# Fitting a minibinder to a bacterial SET domain methyltransferase

How does a small helical protein hold on to a surface that is partly greasy and partly charged? The site on this bacterial SET domain-containing protein-lysine N-methyltransferase is built from loops and strands, with aromatic rings lying among acidic and basic side chains. Covering a ring can be favorable, while taking water from an unpaired charge is costly.

Target sequence: MVGGTRMQINKQHYPKAVIELKPSKIVPGQVGLFALTDFEEHEIIIEKTAWNFDRLITWPEFETLDHHTKRKLVDFCYKTDKGIYAPQNINYLNIAYFFNHCCDPNSYCDSKGNYIARRHIKIGEEFTIDVEALMKRTVINFECHCGSPKCRKIIRI

Starting binder, 67 residues: GLKEEIAKRANELAEEYGKDPEFNELLTQFRESLADVDPDDEDILEMFKGSLEKVEEYIKEEAAKRQ

Structure prediction before any mutation:
């Protein structure tokens, strides 16, 4: 090989768009994630990156924040007894924050933070996860209206 | 415990790769975030362990490319 076309270009290729944001079909008024292609069982939907790790915002610190920041943290981030675990900058919220809950989900989050297809997912289908399986703290609960025959009605996180 | 294990590994990576400004910045941010985590919060520590695995993977891949 004489260093042809492959050597002229960096090794990274621009990733194919496989996900889009649209109004959720499961949670009225929310945004959801939708497939732009078929995903096979065990296929990675969203890969965790090295720069996506949370910091603790303690409740005393939280109370110093402005109204809009507080609302976004509550809406998107995990709450604990000590505070909220949030991205380093809420304005860099990655697309994975828009997964909606379903008690019979088509996706799950693995131990490394990757989002994986739990079964075949068709183009146009809304991605869902079981947030209770992701965080088993049983400190906070909310009512679920996912519509699944397996709906647990109360989700504990 | 688990927090100390994660911190030890992050420190080892910082010793090995920390001369690179990008890797140093990444590892510094990671270690600062980990420091705030309650050592008894097993769910959060497992998330940090997974995050460190991704950090290590990234650094090793990028270091290989830069040679």

All structures and binding effects here are computed, and none is measured. Every replacement is in the binder, and each mutant is made from and compared with the reference, the best design so far.

## Helices 2 and 3, facing the target's loops

Q: What happens with L26->W in helix 2 and F48->I in helix 3?

A: The pair is predicted to be very harmful. In the reference, L26 rests against target A50, W51 and F53, while F48 grazes target D54 and Y85. The mutant has no reliable pose. Tryptophan may be too bulky here, but either replacement could be responsible.

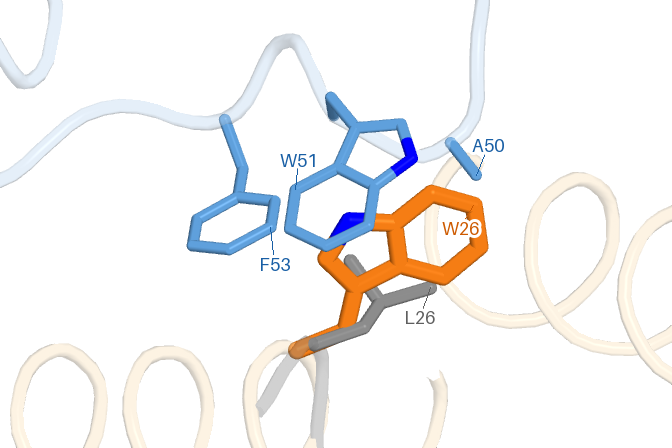
L26->W laid onto the earlier pose near target A50, W51 and F53, with the old side chain gray, the new one orange and target residues blue. Only one of the repeated predictions is pictured each time, with dashes for its possible hydrogen bonds; only those that persist from model to model count as bonds in the text.

Q: What does F48->L do alone?

A: It is predicted to be harmful, and no dependable binding arrangement emerges. The ring's faint contacts with the target do not explain this; it may help support the binder's own shape.

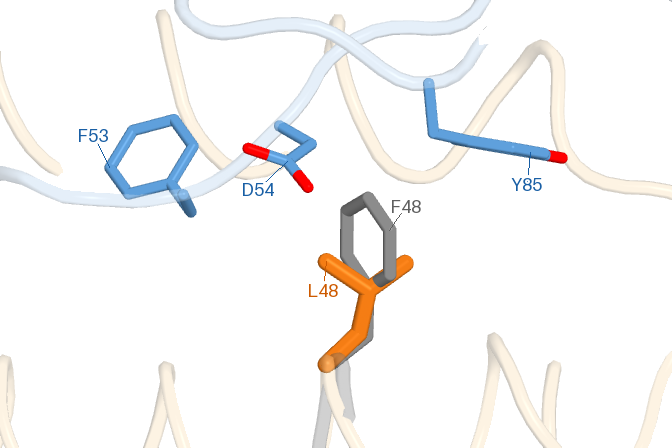
F48->L laid onto the earlier pose near target F53, D54 and Y85.

Q: How do E53->A and K54->E, neighbors in helix 3, fare together?

A: The prediction is that they are harmful. Binder E53 only brushes target K112, but K54 forms a salt bridge with target E47, lies against K48 and hydrogen-bonds to N114. The mutant's placement is uncertain, and the two effects cannot be separated.

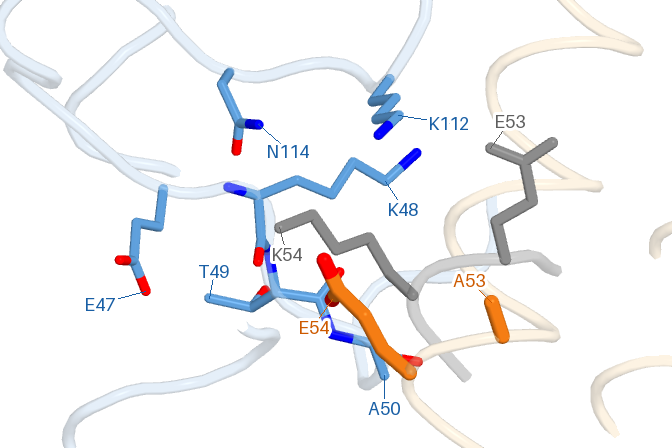
E53->A and K54->E near target E47, K48, T49, A50, K112 and N114.

Q: What about E53->R?

A: This reversal is predicted to be harmful, again leaving the pose unresolved. Arginine would put a positive charge near target K112, so repulsion is plausible, although the original contact is slight.

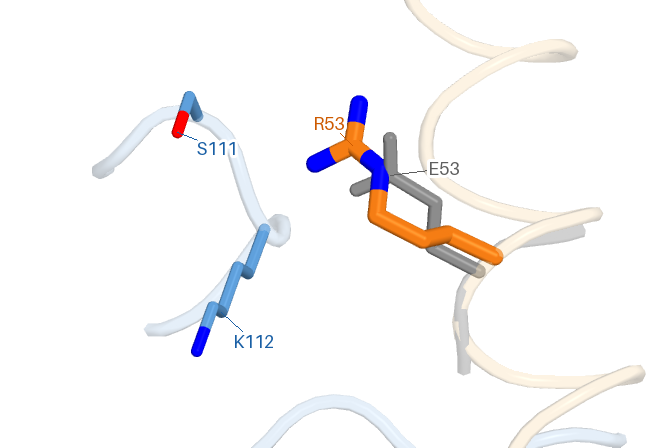
E53->R near target S111 and K112.

Q: And K54->E by itself?

A: It is predicted to be harmful. With no trustworthy pose, the reason must be inferred: a glutamate facing target E47 would turn an attraction into a repulsion.

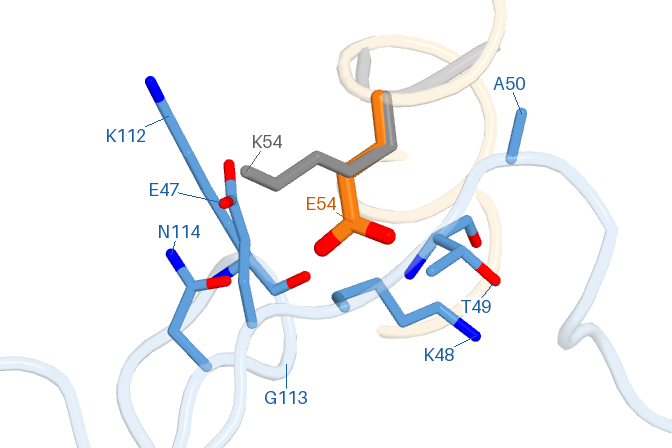
K54->E laid onto the earlier pose near target E47, K48, T49, A50, K112, G113 and N114.

## Helix 2 and the target's aromatic rings

Q: What follows from F30->M?

A: Methionine is predicted to be harmful. Binder F30 meets target F53 ring to ring, whereas the mutant cannot be placed with confidence. A flexible chain is probably a poor substitute for that rigid face, even though both are hydrophobic.

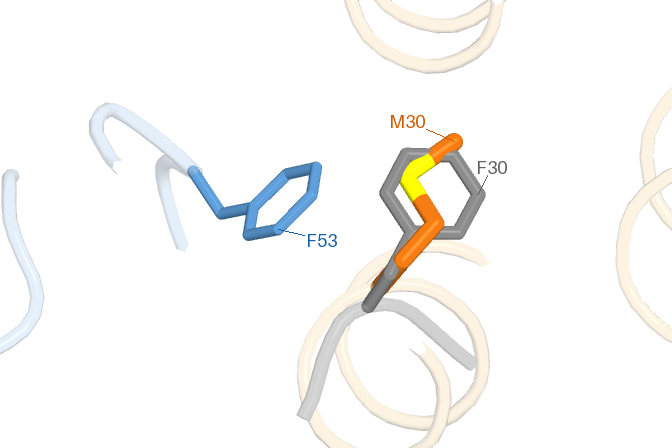
F30->M near target F53.

Q: Does E22->Q make a difference?

A: It is predicted to be harmless, with no clear gain, so the reference stays. Both side chains just skim target W51, suggesting that the charge matters little in this design.

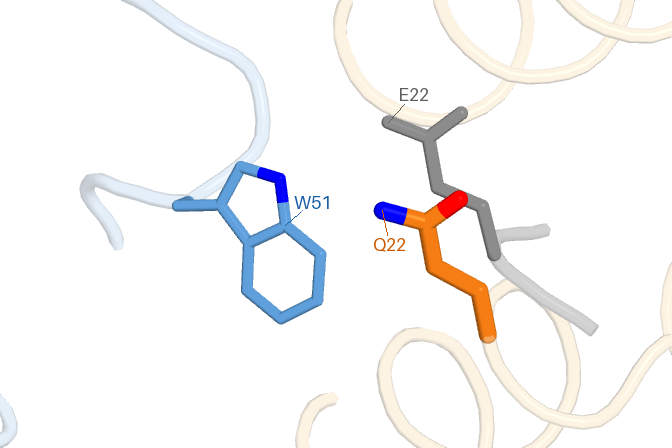
E22->Q near target W51.

Q: What is the effect of S33->Y?

A: Tyrosine is predicted to be very helpful, and this mutant becomes the reference. Serine touches target F53 and R55 and hydrogen-bonds to Q88. Tyrosine keeps all of that and also packs against target D54 and Q88. Its ring probably fills spare room while preserving a polar link. Elsewhere, binder E53 and K54 settle against target K112.

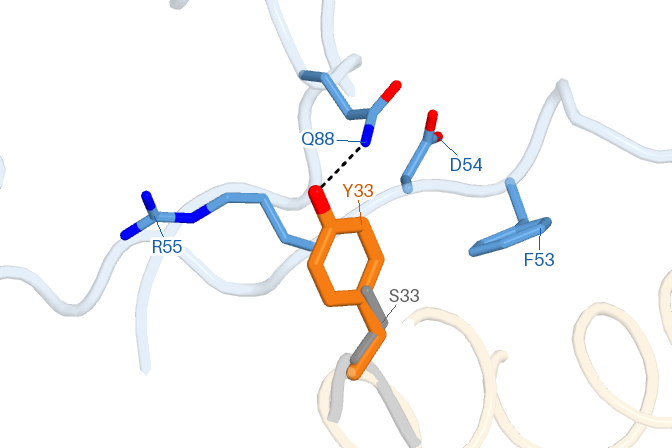
S33->Y near target F53, D54, R55 and Q88.

Q: How does L26->D combine with D38->W, in the loop after helix 2?

A: Together they are predicted to be very harmful, and no credible pose remains. Aspartate would bring charge into the greasy contact with target A50, W51 and F53, while tryptophan replaces an acid beside target K82. Either could account for the loss.

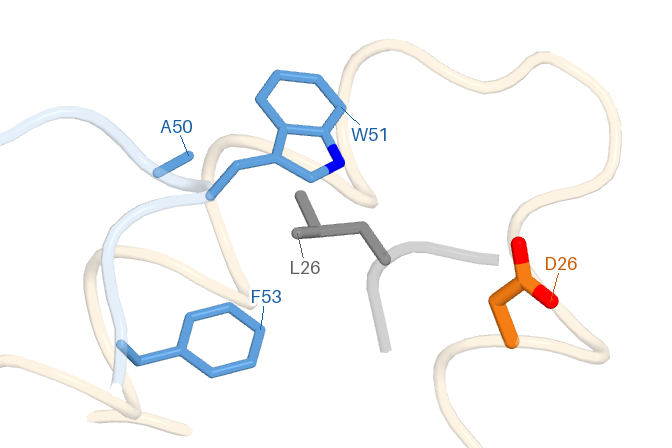
L26->D laid onto the earlier pose near target A50, W51 and F53.

## Side-chain size and polarity along both helices

Q: What comes of E22->D with F48->V?

A: These shorter side chains are predicted to be harmful as a pair. In this reference, E22 lies against target W51 and F48 against target Y85; aspartate scarcely reaches its partner, and valine has no lasting contact. Binder D43 gains a salt bridge to target K136, but Y33, D36 and V37 lose packing on target R55, L56 and Y85, respectively. The binder may be sitting differently.

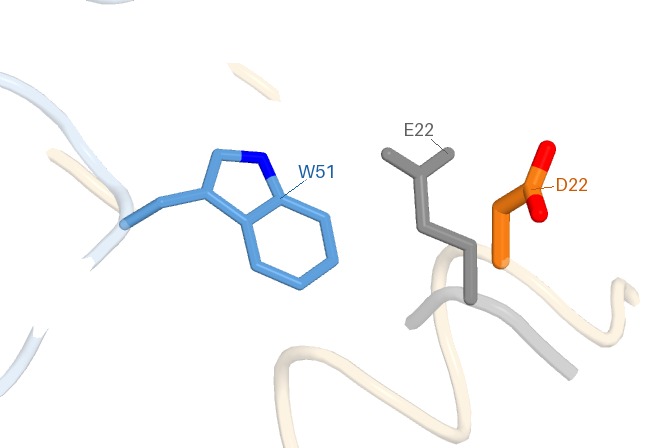
E22->D near target W51.

Q: Where does K54->V leave the design?

A: The replacement is predicted to be harmless, and the reference is unchanged. Valine gives up the salt bridge to target E47, keeps contact with K48 and K112, and adds T49 and A50. The extra packing may offset the lost charge pair. Given the earlier glutamate result, avoiding an acid seems more important here than keeping a base.

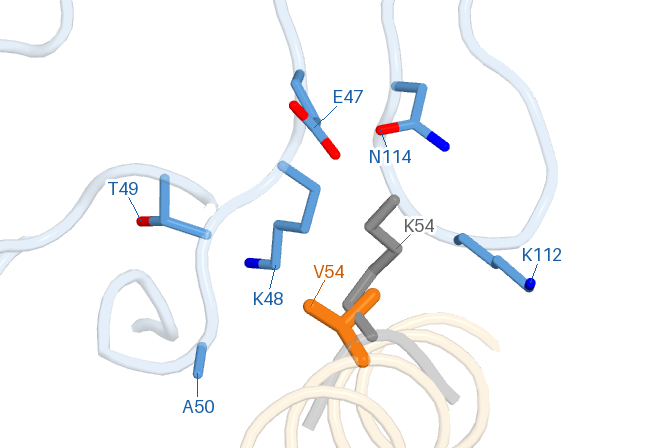
K54->V near target E47, K48, T49, A50, K112 and N114.

Q: What does Q29->L do in helix 2?

A: Leucine is predicted to be helpful and is carried into the new reference. Glutamine lies on target F53 and hydrogen-bonds to Q88; leucine packs against both without the bond. A hydrophobic neighbor for the ring appears to be worth more than that polar link.

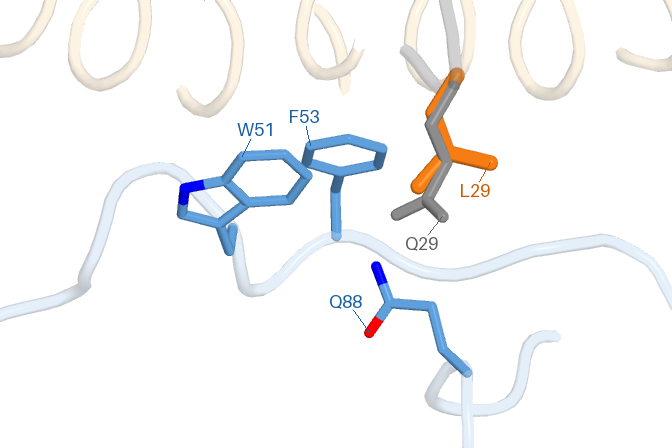
Q29->L near target W51, F53 and Q88.

## The borders of the interface

Q: How does E57->W fare in helix 3?

A: It is predicted to be very harmful. E57 now forms a salt bridge with target K112, and tryptophan finds no stable contact in exchange. Binder K54 gains target T49 but loses K112, and binder D43 loses its hydrogen bond to the backbone of target R137. The charge pair may help position the whole helix.

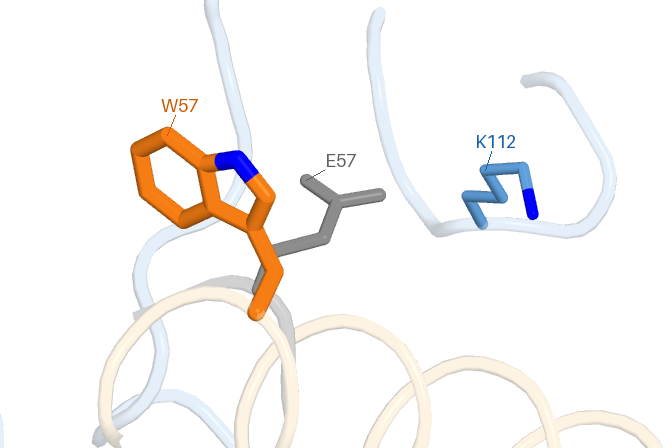
E57->W near target K112.

Q: What about D36->Y, late in helix 2?

A: The ring is predicted to be harmful. Aspartate lightly touches target L56 and Y85, whereas tyrosine leans on target R55. The contacts do not explain the decline, but they show that added packing need not improve a design.

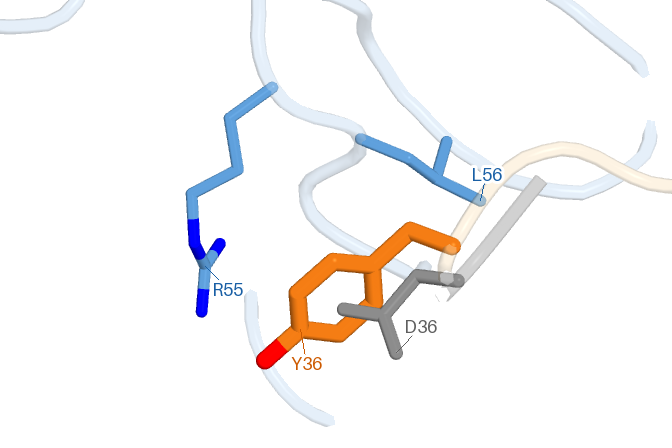
D36->Y near target R55 and L56.

Q: What results from E22->K plus L29->Y?

A: This combination is predicted to be very harmful, with no convincing pose. E22 is only marginally in contact with target W51, while L29 fits against target F53 and Q88. Tyrosine could crowd that space, but the charge reversal may also contribute.

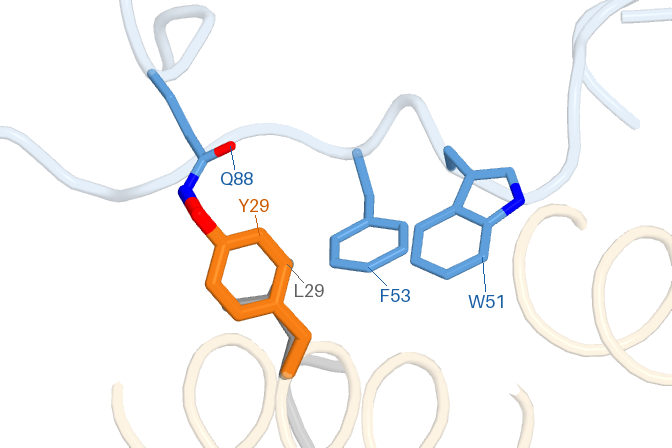
L29->Y near target W51, F53 and Q88.

## Helix 3, from target S111 to target Y85

Q: How do E46->D and Y58->R affect the design?

A: They are predicted to be very harmful in combination. Their own partners stay the same: position 46 grazes target S111, and position 58 rests on target A50. However, binder D43 loses its bond to the target R137 backbone, and binder K54 leaves target K112. Arginine may cover alanine less well than a ring does, though neither replacement is tested alone.

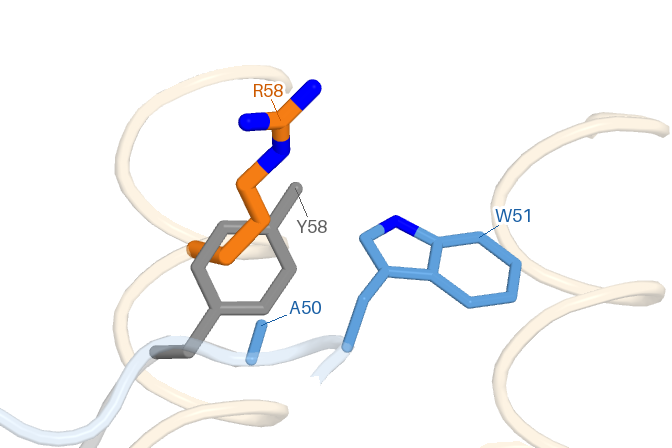
Y58->R near target A50 and W51.

Q: What happens when S51->D accompanies K54->V?

A: The pair is predicted to be helpful, and both enter the reference. Serine hardly touches target K48, N52 and F53; aspartate forms a salt bridge with K48 and packs against F53. Valine gives up target E47 and nestles against K48, T49 and K112. Binder L29 gains target W51, while D43 loses its backbone bond to target R137. Since K54->V is harmless in an earlier reference, the new salt bridge is a likely contributor, but S51->D is never tested alone.

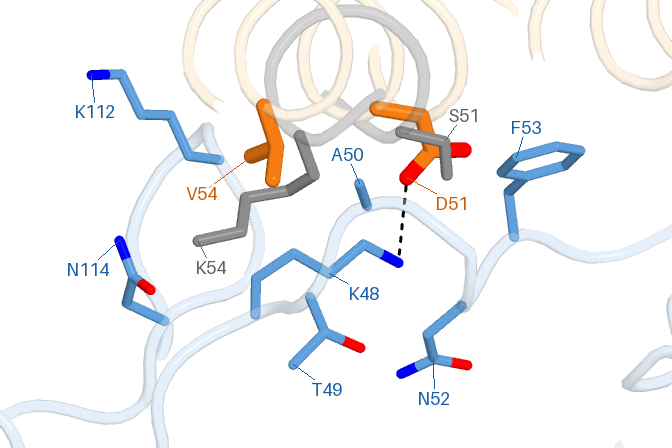
S51->D and K54->V near target K48, T49, A50, N52, F53, K112 and N114.

Q: What does F48->L do in this reference?

A: Once again it is predicted to be harmful. Phenylalanine packs against target Y85, and leucine keeps no consistent contact. Binder D41 gains a salt bridge to target K82, but E25 loses one to target R6, and L29 slips off target W51. The larger ring may steady the binder as a whole.

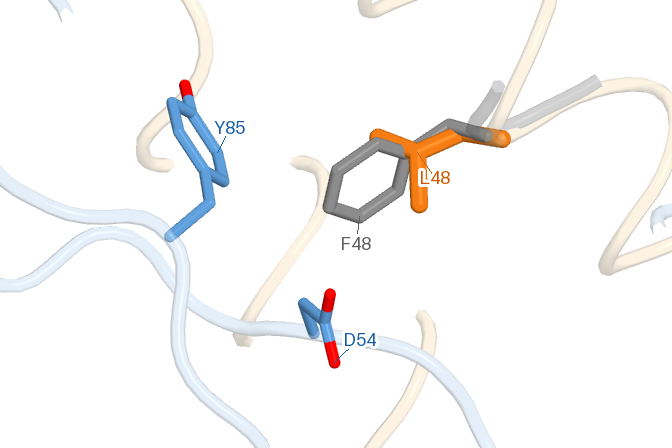
F48->L near target D54 and Y85.

## What this target wants

The best design carries Q29->L, S33->Y, S51->D and K54->V. It is predicted to bind far better than the start, with a confidently modelled interface.

Final sequence: GLKEEIAKRANELAEEYGKDPEFNELLTLFREYLADVDPDDEDILEMFKGDLEVVEEYIKEEAAKRQ

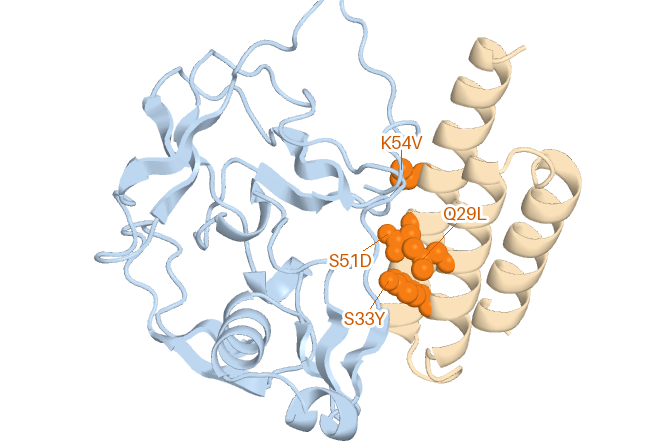
The final complex, with the target pale blue, the binder pale orange and side chains that differ from the start shown as orange spheres.

The predictions favor hydrophobic cover for target A50, W51 and F53, supplied by binder L26, L29, F30, V55 and Y58. They favor tyrosine at binder position 33, spanning target F53, D54, R55 and Q88, and phenylalanine at position 48, which joins I44 against target Y85.

Around this center, the modelled binder offers acids to the target's bases: E25 to R6, D38 to K82, D41 and D43 to R137, D51 to K48, and E57 to K112. Several of these pairs are observed in the model without being individually tested. Binder position 54 accepts lysine or valine.

On the binder, the predictions argue against an acid at 54, arginine at 53, methionine at 30, leucine at 48, tyrosine at 36 and tryptophan at 57. Tryptophan or aspartate at 26, tyrosine at 29 and arginine at 58 are also suspect, though each appears only alongside another replacement.